# Side-chain changes in a minibinder against a phage gp6-like connector protein

The target is a phage gp6-like head-tail connector protein.

Target sequence: MTVTVDDLLDQLSEDDDRKPQLQIYFDTAKAYVKNAVSSDTVDAPFFSVENVSSIYDVAVLSYSMDLWINRSTTMPPTTAVDHMVGQLRGLYSSWKEAQDGQNLQTE

Starting binder: SLEKEALNEFKKFPADSRKKGWKLANKFFEKYIDLSPKKQIEEAFKFIEEIKKDYSDEIAEAFYYLFLALFAIINQ

The two are predicted to dock like this:
Amino acid sequence: MTVTVDDLLDQLSEDDDRKPQLQIYFDTAKAYVKNAVSSDTVDAPFFSVENVSSIYDVAVLSYSMDLWINRSTTMPPTTAVDHMVGQLRGLYSSWKEAQDGQNLQTE
Amino acid sequence: SLEKEALNEFKKFPADSRKKGWKLANKFFEKYIDLSPKKQIEEAFKFIEEIKKDYSDEIAEAFYYLFLALFAIINQ
Repeated sequence: MTVTVDDLLDQLSEDDDRKPQLQIYFDTAKAYVKNAVSSDTVDAPFFSVENVSSIYDVAVLSYSMDLWINRSTTMPPTTAVDHMVGQLRGLYSSWKEAQDGQNLQTE
Repeated sequence: SLEKEALNEFKKFPADSRKKGWKLANKFFEKYIDLSPKKQIEEAFKFIEEIKKDYSDEIAEAFYYLFLALFAIINQ
């Protein structure tokens, strides 16, 4: 987990007093991206893997921005976000196979 | 990484330009995400000239850096 609502605030140059509103859109985007890849909490370490976190951060930031611009918590992600989620799902499959083959603790 | 460097440059622009840059980048990839990386670059330069004409050089430059960040991730 490398992206935060503070990163979104910085990208928007919004005042700190808008942070609670931005948090709503950030949490919505974060939940969507994570659940589109895996809803299992034992898989949380996947999102901190170096090359994964770069894609994850941009996907969450992009979707958060779009939700905020449109003042919506229910609109579907953009095509770019869907593409990035697809990349994350591919990386997740490889990561999960490596985890199972290495008998690693997942929690 | 290219996407992090591009986002760092993008964040230096005024807030209004960055907001427009996000809207334009979303519109661009909505239309062109299925093109090859080479074709995306070709279309991006055409789109930049349209932005310079329709908006400003500043908004076009902000879009350019945001395009680089998204392009790097999408086509890694």

None of these binders has been made or tested, so every structure and outcome here is a prediction.

## The binder's ends and helices 2 and 4

The first mutant, E3D/Q76H, shortens an acidic side chain in binder helix 1 and puts histidine at the C terminus. The starting design has no reliable placement on the target, so neither original residue has assignable contacts. The predicted effect on binding is unfavorable. The mutant cannot be placed either, which leaves the cause unknown, and the start remains the working design.

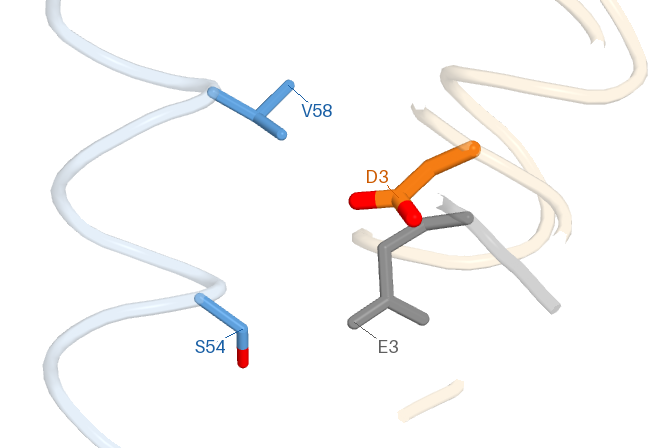
E3D near target S54 and V58, with the old side chain gray, the new one orange and target residues blue. Here and below, any dashes link polar atoms that lie close in one sampled model; the text goes by what most predictions agree on, which may be fewer bonds.

W22L/I74Y removes an aromatic ring from binder helix 2 and adds one to helix 4, again at positions without known partners. Should these mutations be made, recognition of the target is expected to deteriorate. No dependable binding arrangement emerges to explain the decline, and both are dropped.

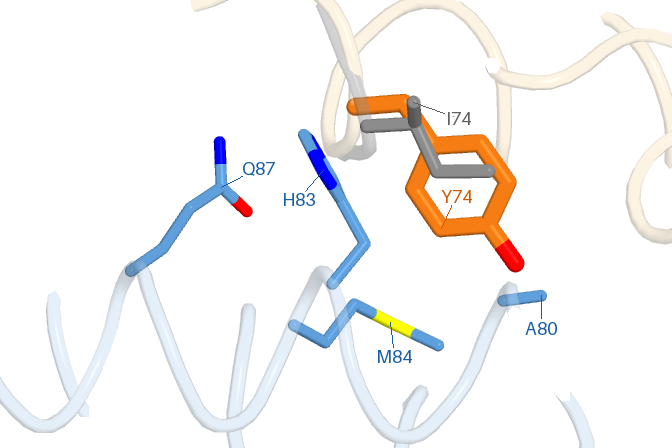
I74Y beside target A80, H83, M84 and Q87.

F29S/I74S replaces two hydrophobic residues, in binder helices 2 and 4, with small, polar serines. Following this change, the modelled complex is less stable, and its geometry is still uncertain. Serine offers little nonpolar surface and supports helices poorly, so either the fold or the interface could suffer. The pair is set aside.

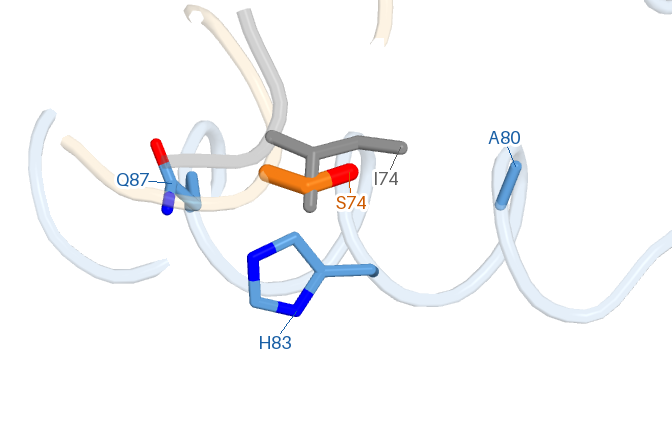
I74S beside target A80, H83 and Q87.

N26Y/E30F exchanges two polar residues, a turn apart on binder helix 2, for aromatics. Introduce the pair and what you get is a decline in predicted binding. The added hydrophobic surface does not settle the binder onto a definite site, so no contacts explain the result. The working design is still the start.

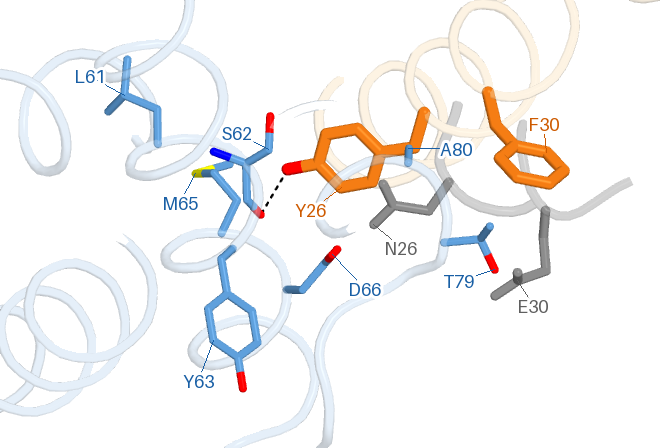
N26Y/E30F with target L61, S62, Y63, M65, D66, T79 and A80.

## Along binder helices 1 and 2

R18K swaps one positive side chain for another in binder helix 2, where the arginine has no assignable partner. Introducing it greatly increases predicted affinity. The binder now takes a well-defined position, with its K18 hydrogen bonding to target S13 and the backbone of target Q11. Because the charge is unchanged, shape is the likely reason: lysine's compact ammonium group may fit among these acceptors better than arginine's broad, flat guanidinium. This mutant becomes the working design.

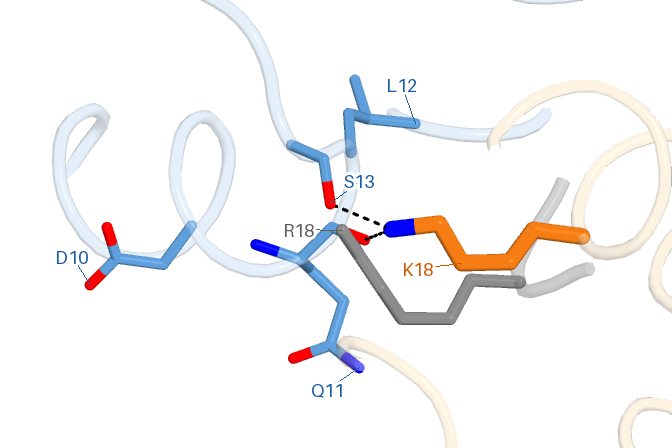
R18K next to target D10, Q11, L12 and S13.

E30L replaces a glutamate on binder helix 2 that only grazes target T79. The mutation is predicted to be highly unfavorable. The binder loses its defined position, more than so faint a contact can explain. Position 30 may need to stay polar, which would also fit the earlier mutant containing E30F. Glutamate stays.

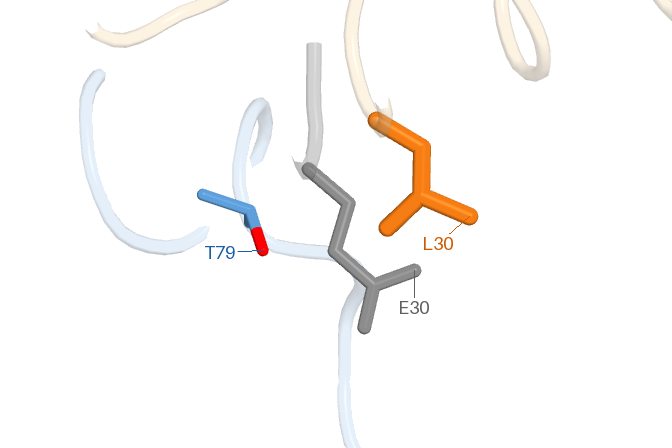
E30L near target T79.

K11L alters a lysine on binder helix 1 that lies against target D10 and Q11. Should it be made, computed recognition of the target deteriorates sharply, and no trustworthy placement remains. Lysine plausibly suits this acidic, polar patch because it combines a flexible carbon chain with a positive tip, whereas leucine offers only hydrocarbon. The working design keeps K11.

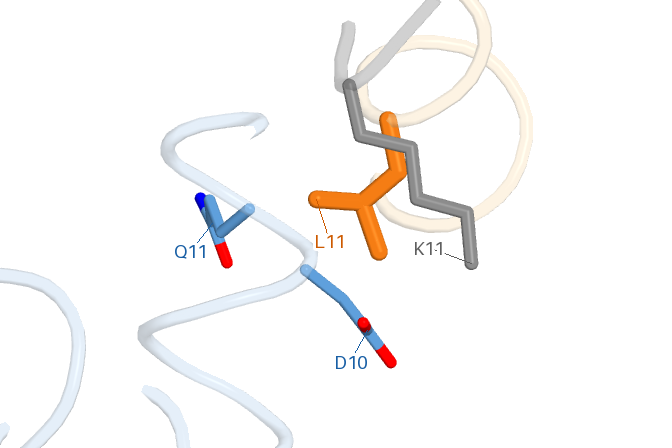
K11L beside target D10 and Q11.

L7K/W22F changes both helices. Binder L7 rests against target Q11 and shares a backbone hydrogen bond with it, while binder W22 covers target S62, M65, D66 and I69. Following the two mutations, the predicted complex is much more stable. K7 keeps the hydrogen bond but not the packing, F22 meets the same residues as the tryptophan, and binder N26 loses a hydrogen bond to target D66. The smaller ring may sit more comfortably against this target helix, though neither mutation is examined alone. Both are carried forward.

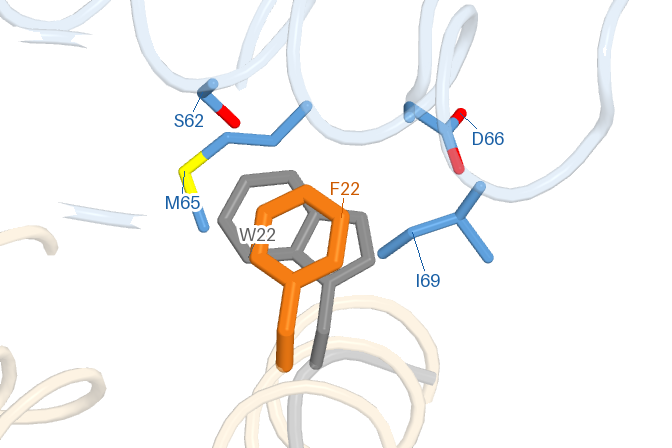
W22F against target S62, M65, D66 and I69.

F29H puts a more polar ring on binder helix 2, where phenylalanine just brushes target T79 and A80. Make this swap and you get a steep decline in predicted binding. Histidine keeps the same light contacts, but binder Q76 no longer lies against target I55. That distant loss suggests that F29 helps hold the binder's helices in position, so a residue can matter while making little direct contact. Phenylalanine is retained.

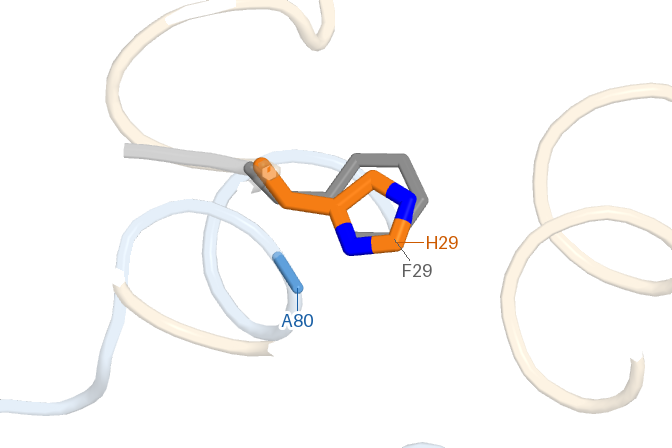
F29H near target A80.

## The target's D10–S13 stretch and central helix

K18N/Q76F changes two separate contacts. In the working design, binder K18 hydrogen bonds to target S13 and the backbones of D10 and Q11, and binder Q76 leans on target I55. Introducing the pair greatly decreases predicted affinity, and the binder can no longer be placed reliably. Asparagine is neutral and probably too short to reach lysine's partners. This fits the sensitivity seen with R18K, although Q76F may contribute. Neither is kept.

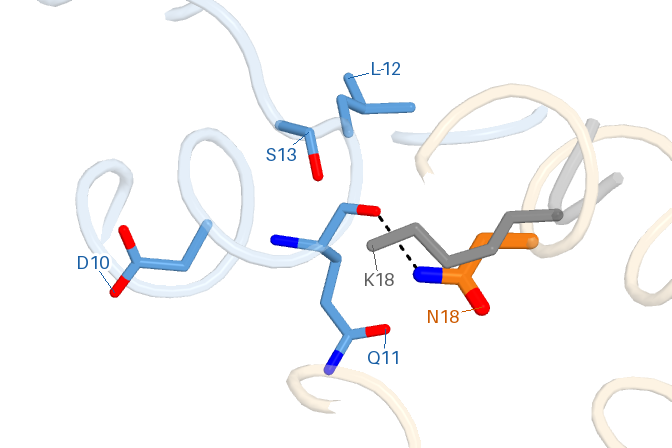
K18N next to target D10, Q11, L12 and S13.

I73V trims a carbon from binder helix 4, where isoleucine nestles among target S54, I55, V58 and M84 and makes a backbone hydrogen bond to Q87. The prediction shows essentially no effect on binding. Valine loses S54 but keeps the hydrophobic partners and the Q87 bond, which may be enough. Elsewhere, binder Q76 gains a hydrogen bond to the backbone of target N51, and binder I74 loses its backbone bond to target H83. With no clear gain, I73 stays.

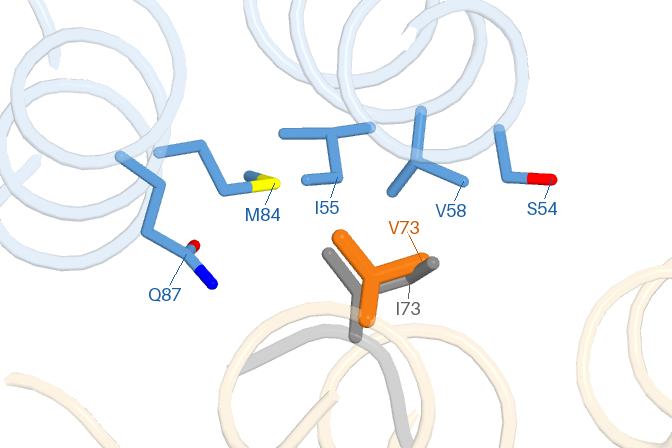
I73V among target S54, I55, V58, M84 and Q87.

K7T/K11Q removes two positive charges from binder helix 1. K7 has a backbone hydrogen bond to target Q11, and K11 lies along target D10 and Q11. Should both be replaced, recognition is predicted to deteriorate severely. The threonine hardly reaches target Q11, the new glutamine contacts only target D10, and binder F10 separates from target M65. Losing the charge near D10 could explain both this result and K11L, but threonine may also weaken the helix. The pair is discarded.

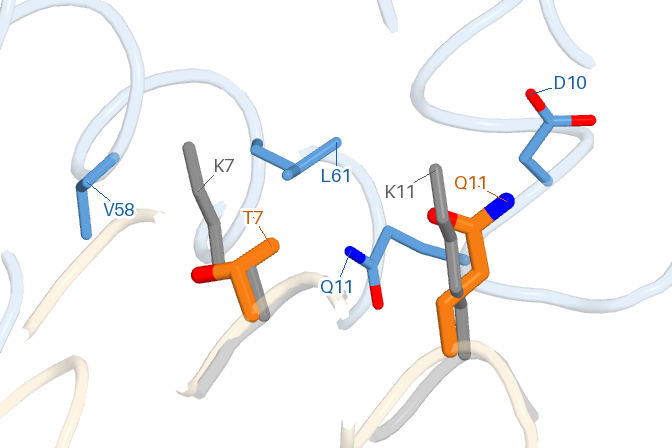
K7T/K11Q with target D10, Q11, V58 and L61.

K19R/N26Y enlarges two residues of binder helix 2: K19, which touches target I69, and N26, which touches target T78. Following these mutations, the computed complex is far less stable and has no well-defined arrangement. Both mutants containing N26Y fare poorly, so tyrosine may be too bulky here, but each has a second mutation that could be responsible. The working design is unchanged.

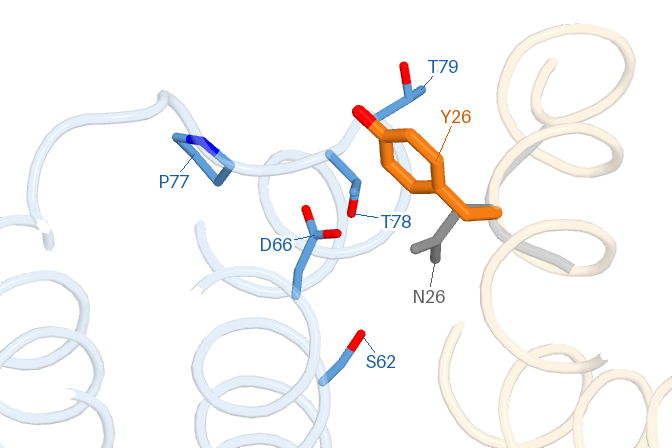
N26Y, laid onto the earlier design's pose, with target S62, D66, P77, T78 and T79.

## Binder helix 4 and the surrounding contacts

D57P/I74L alters both ends of binder helix 4. D57 has no consistent target contact, while I74 sits against target H83 and forms a backbone hydrogen bond with it. Introduce the pair and the result is weaker predicted binding. P57 likewise finds no lasting partner. L74 contacts target A80, with its backbone bond going to Q87, and binder E30 gains packing and hydrogen bonds with target T79. These additions apparently fail to offset losing H83, or a cost of proline's restricted backbone. Neither mutation is adopted.

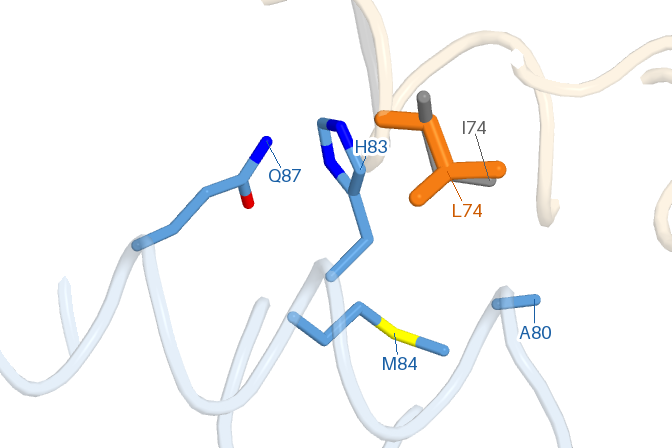
I74L beside target A80, H83, M84 and Q87.

K7L/L66M restores leucine in binder helix 1 and puts methionine in helix 4. Beforehand, K7 offers only its backbone hydrogen bond to target Q11, and L66 has no regular target partner. Introducing the pair increases predicted affinity. L7 keeps the bond and adds packing against target Q11 and L61, while binder M66 lightly touches target M65. Better coverage of this hydrophobic surface is a plausible reason, though the credit cannot be divided. Both mutations join the working design, so the earlier gain evidently does not require keeping K7.

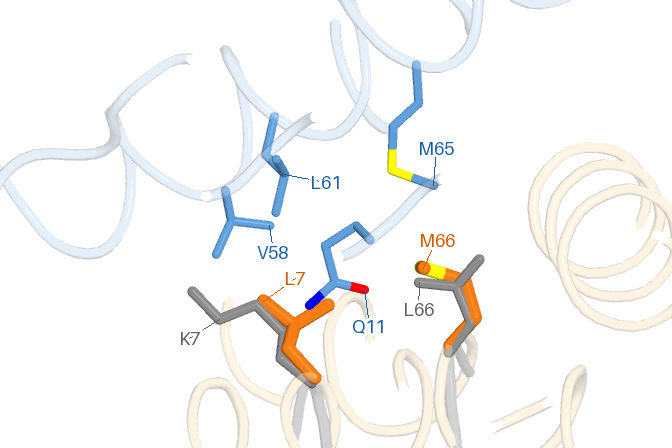
K7L/L66M with target Q11, V58, L61 and M65.

I33V/P37A shortens a binder loop residue that rests on target T79 and H83, and replaces a helix 3 proline that has no persistent target contact. The predicted effect is about neutral. V33 reaches the same partners, and A37 gains none, suggesting that this edge of the interface tolerates a slightly smaller branched side chain. The working design keeps I33 and P37.

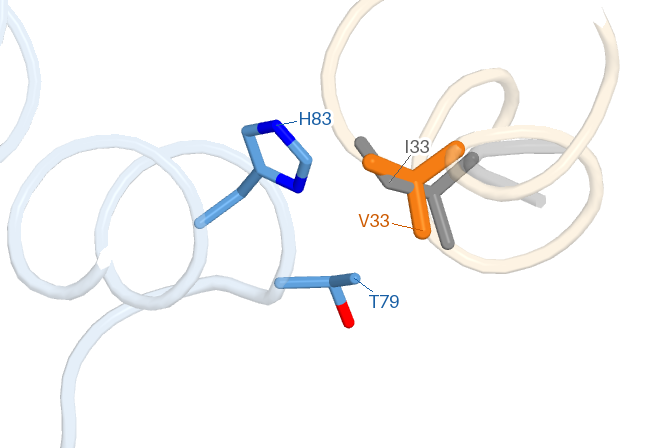
I33V against target T79 and H83.

K23Y/I73L changes a lysine on binder helix 2 that skims target I69, along with the isoleucine seated among target S54, I55, V58 and M84. Should the pair be introduced, modelled recognition deteriorates greatly. Y23 has no stable target contact, while L73 keeps all of isoleucine's partners, including the backbone bond to target Q87. The contacts do not explain so large a loss. Leucine's different branching or a poorly accommodated tyrosine could be at fault, and both are rejected.

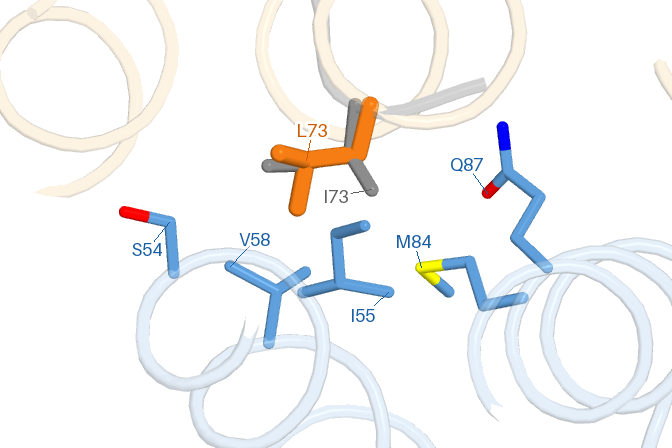
I73L among target S54, I55, V58, M84 and Q87.

I74V shortens a residue of binder helix 4 that now lies against target A80 and H83, with backbone hydrogen bonds to H83 and Q87. Following the mutation, the predicted complex is about equally stable. Valine keeps both interactions with H83 but loses A80 and Q87. Binder F29 now meets target A80, which may compensate. The working design retains I74.

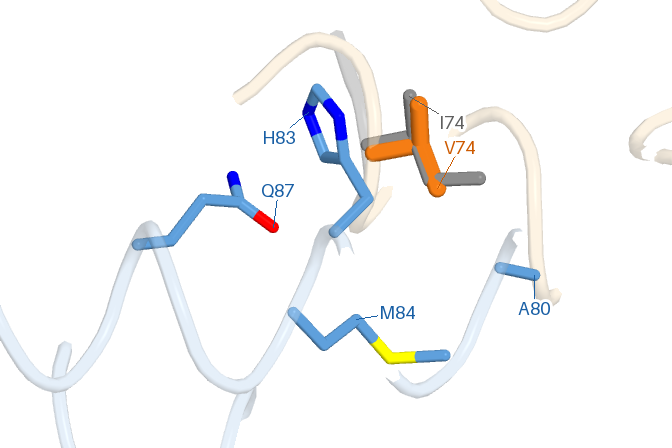
I74V beside target A80, H83, M84 and Q87.

## The whole interface

The best design overall differs from the start by R18K/W22F/L66M. It is predicted to bind far better, with a confidently modelled interface.

Final binder: SLEKEALNEFKKFPADSKKKGFKLANKFFEKYIDLSPKKQIEEAFKFIEEIKKDYSDEIAEAFYYMFLALFAIINQ

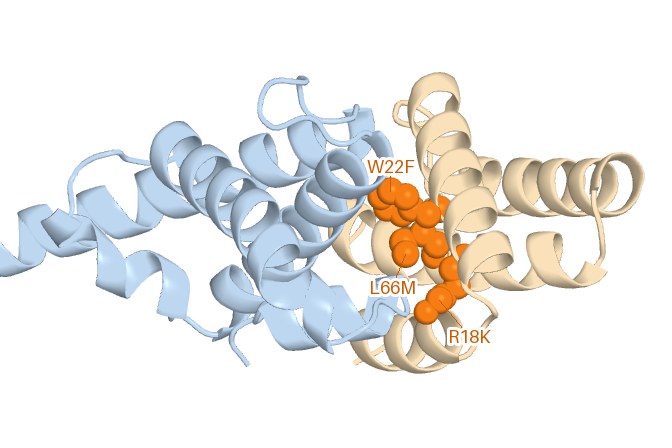
The final complex, with the target pale blue, the binder pale orange and the side chains changed by R18K/W22F/L66M as orange spheres.

At the target's D10–S13 stretch, the predictions favor lysines at binder positions 11 and 18. K18 has the clearest support: it hydrogen bonds to target S13 and the nearby backbone, and even arginine is a poor substitute.

Along the target's central helix, they favor mostly hydrophobic side chains: binder L7 against target L61, binder F10 against target M65, and binder F22 across target S62, M65, D66 and I69. Binder E3, K19, N26, M66 and Q76 line the margins. The preferences for F22, L7 and M66 rest on paired mutations.

Toward target I55, V58 and the T79–Q87 helix, they favor β-branched hydrophobic residues at binder positions 33, 73 and 74, with backbone hydrogen bonds from the latter two. Valine serves about as well as isoleucine at each.

The predictions argue against removing the charge at binder position 11 or 18, making F29 polar, or making E30 hydrophobic. Tyrosine at 26, leucine at 73, and tyrosine, serine or leucine at 74 also look best avoided, though each appears only alongside another mutation.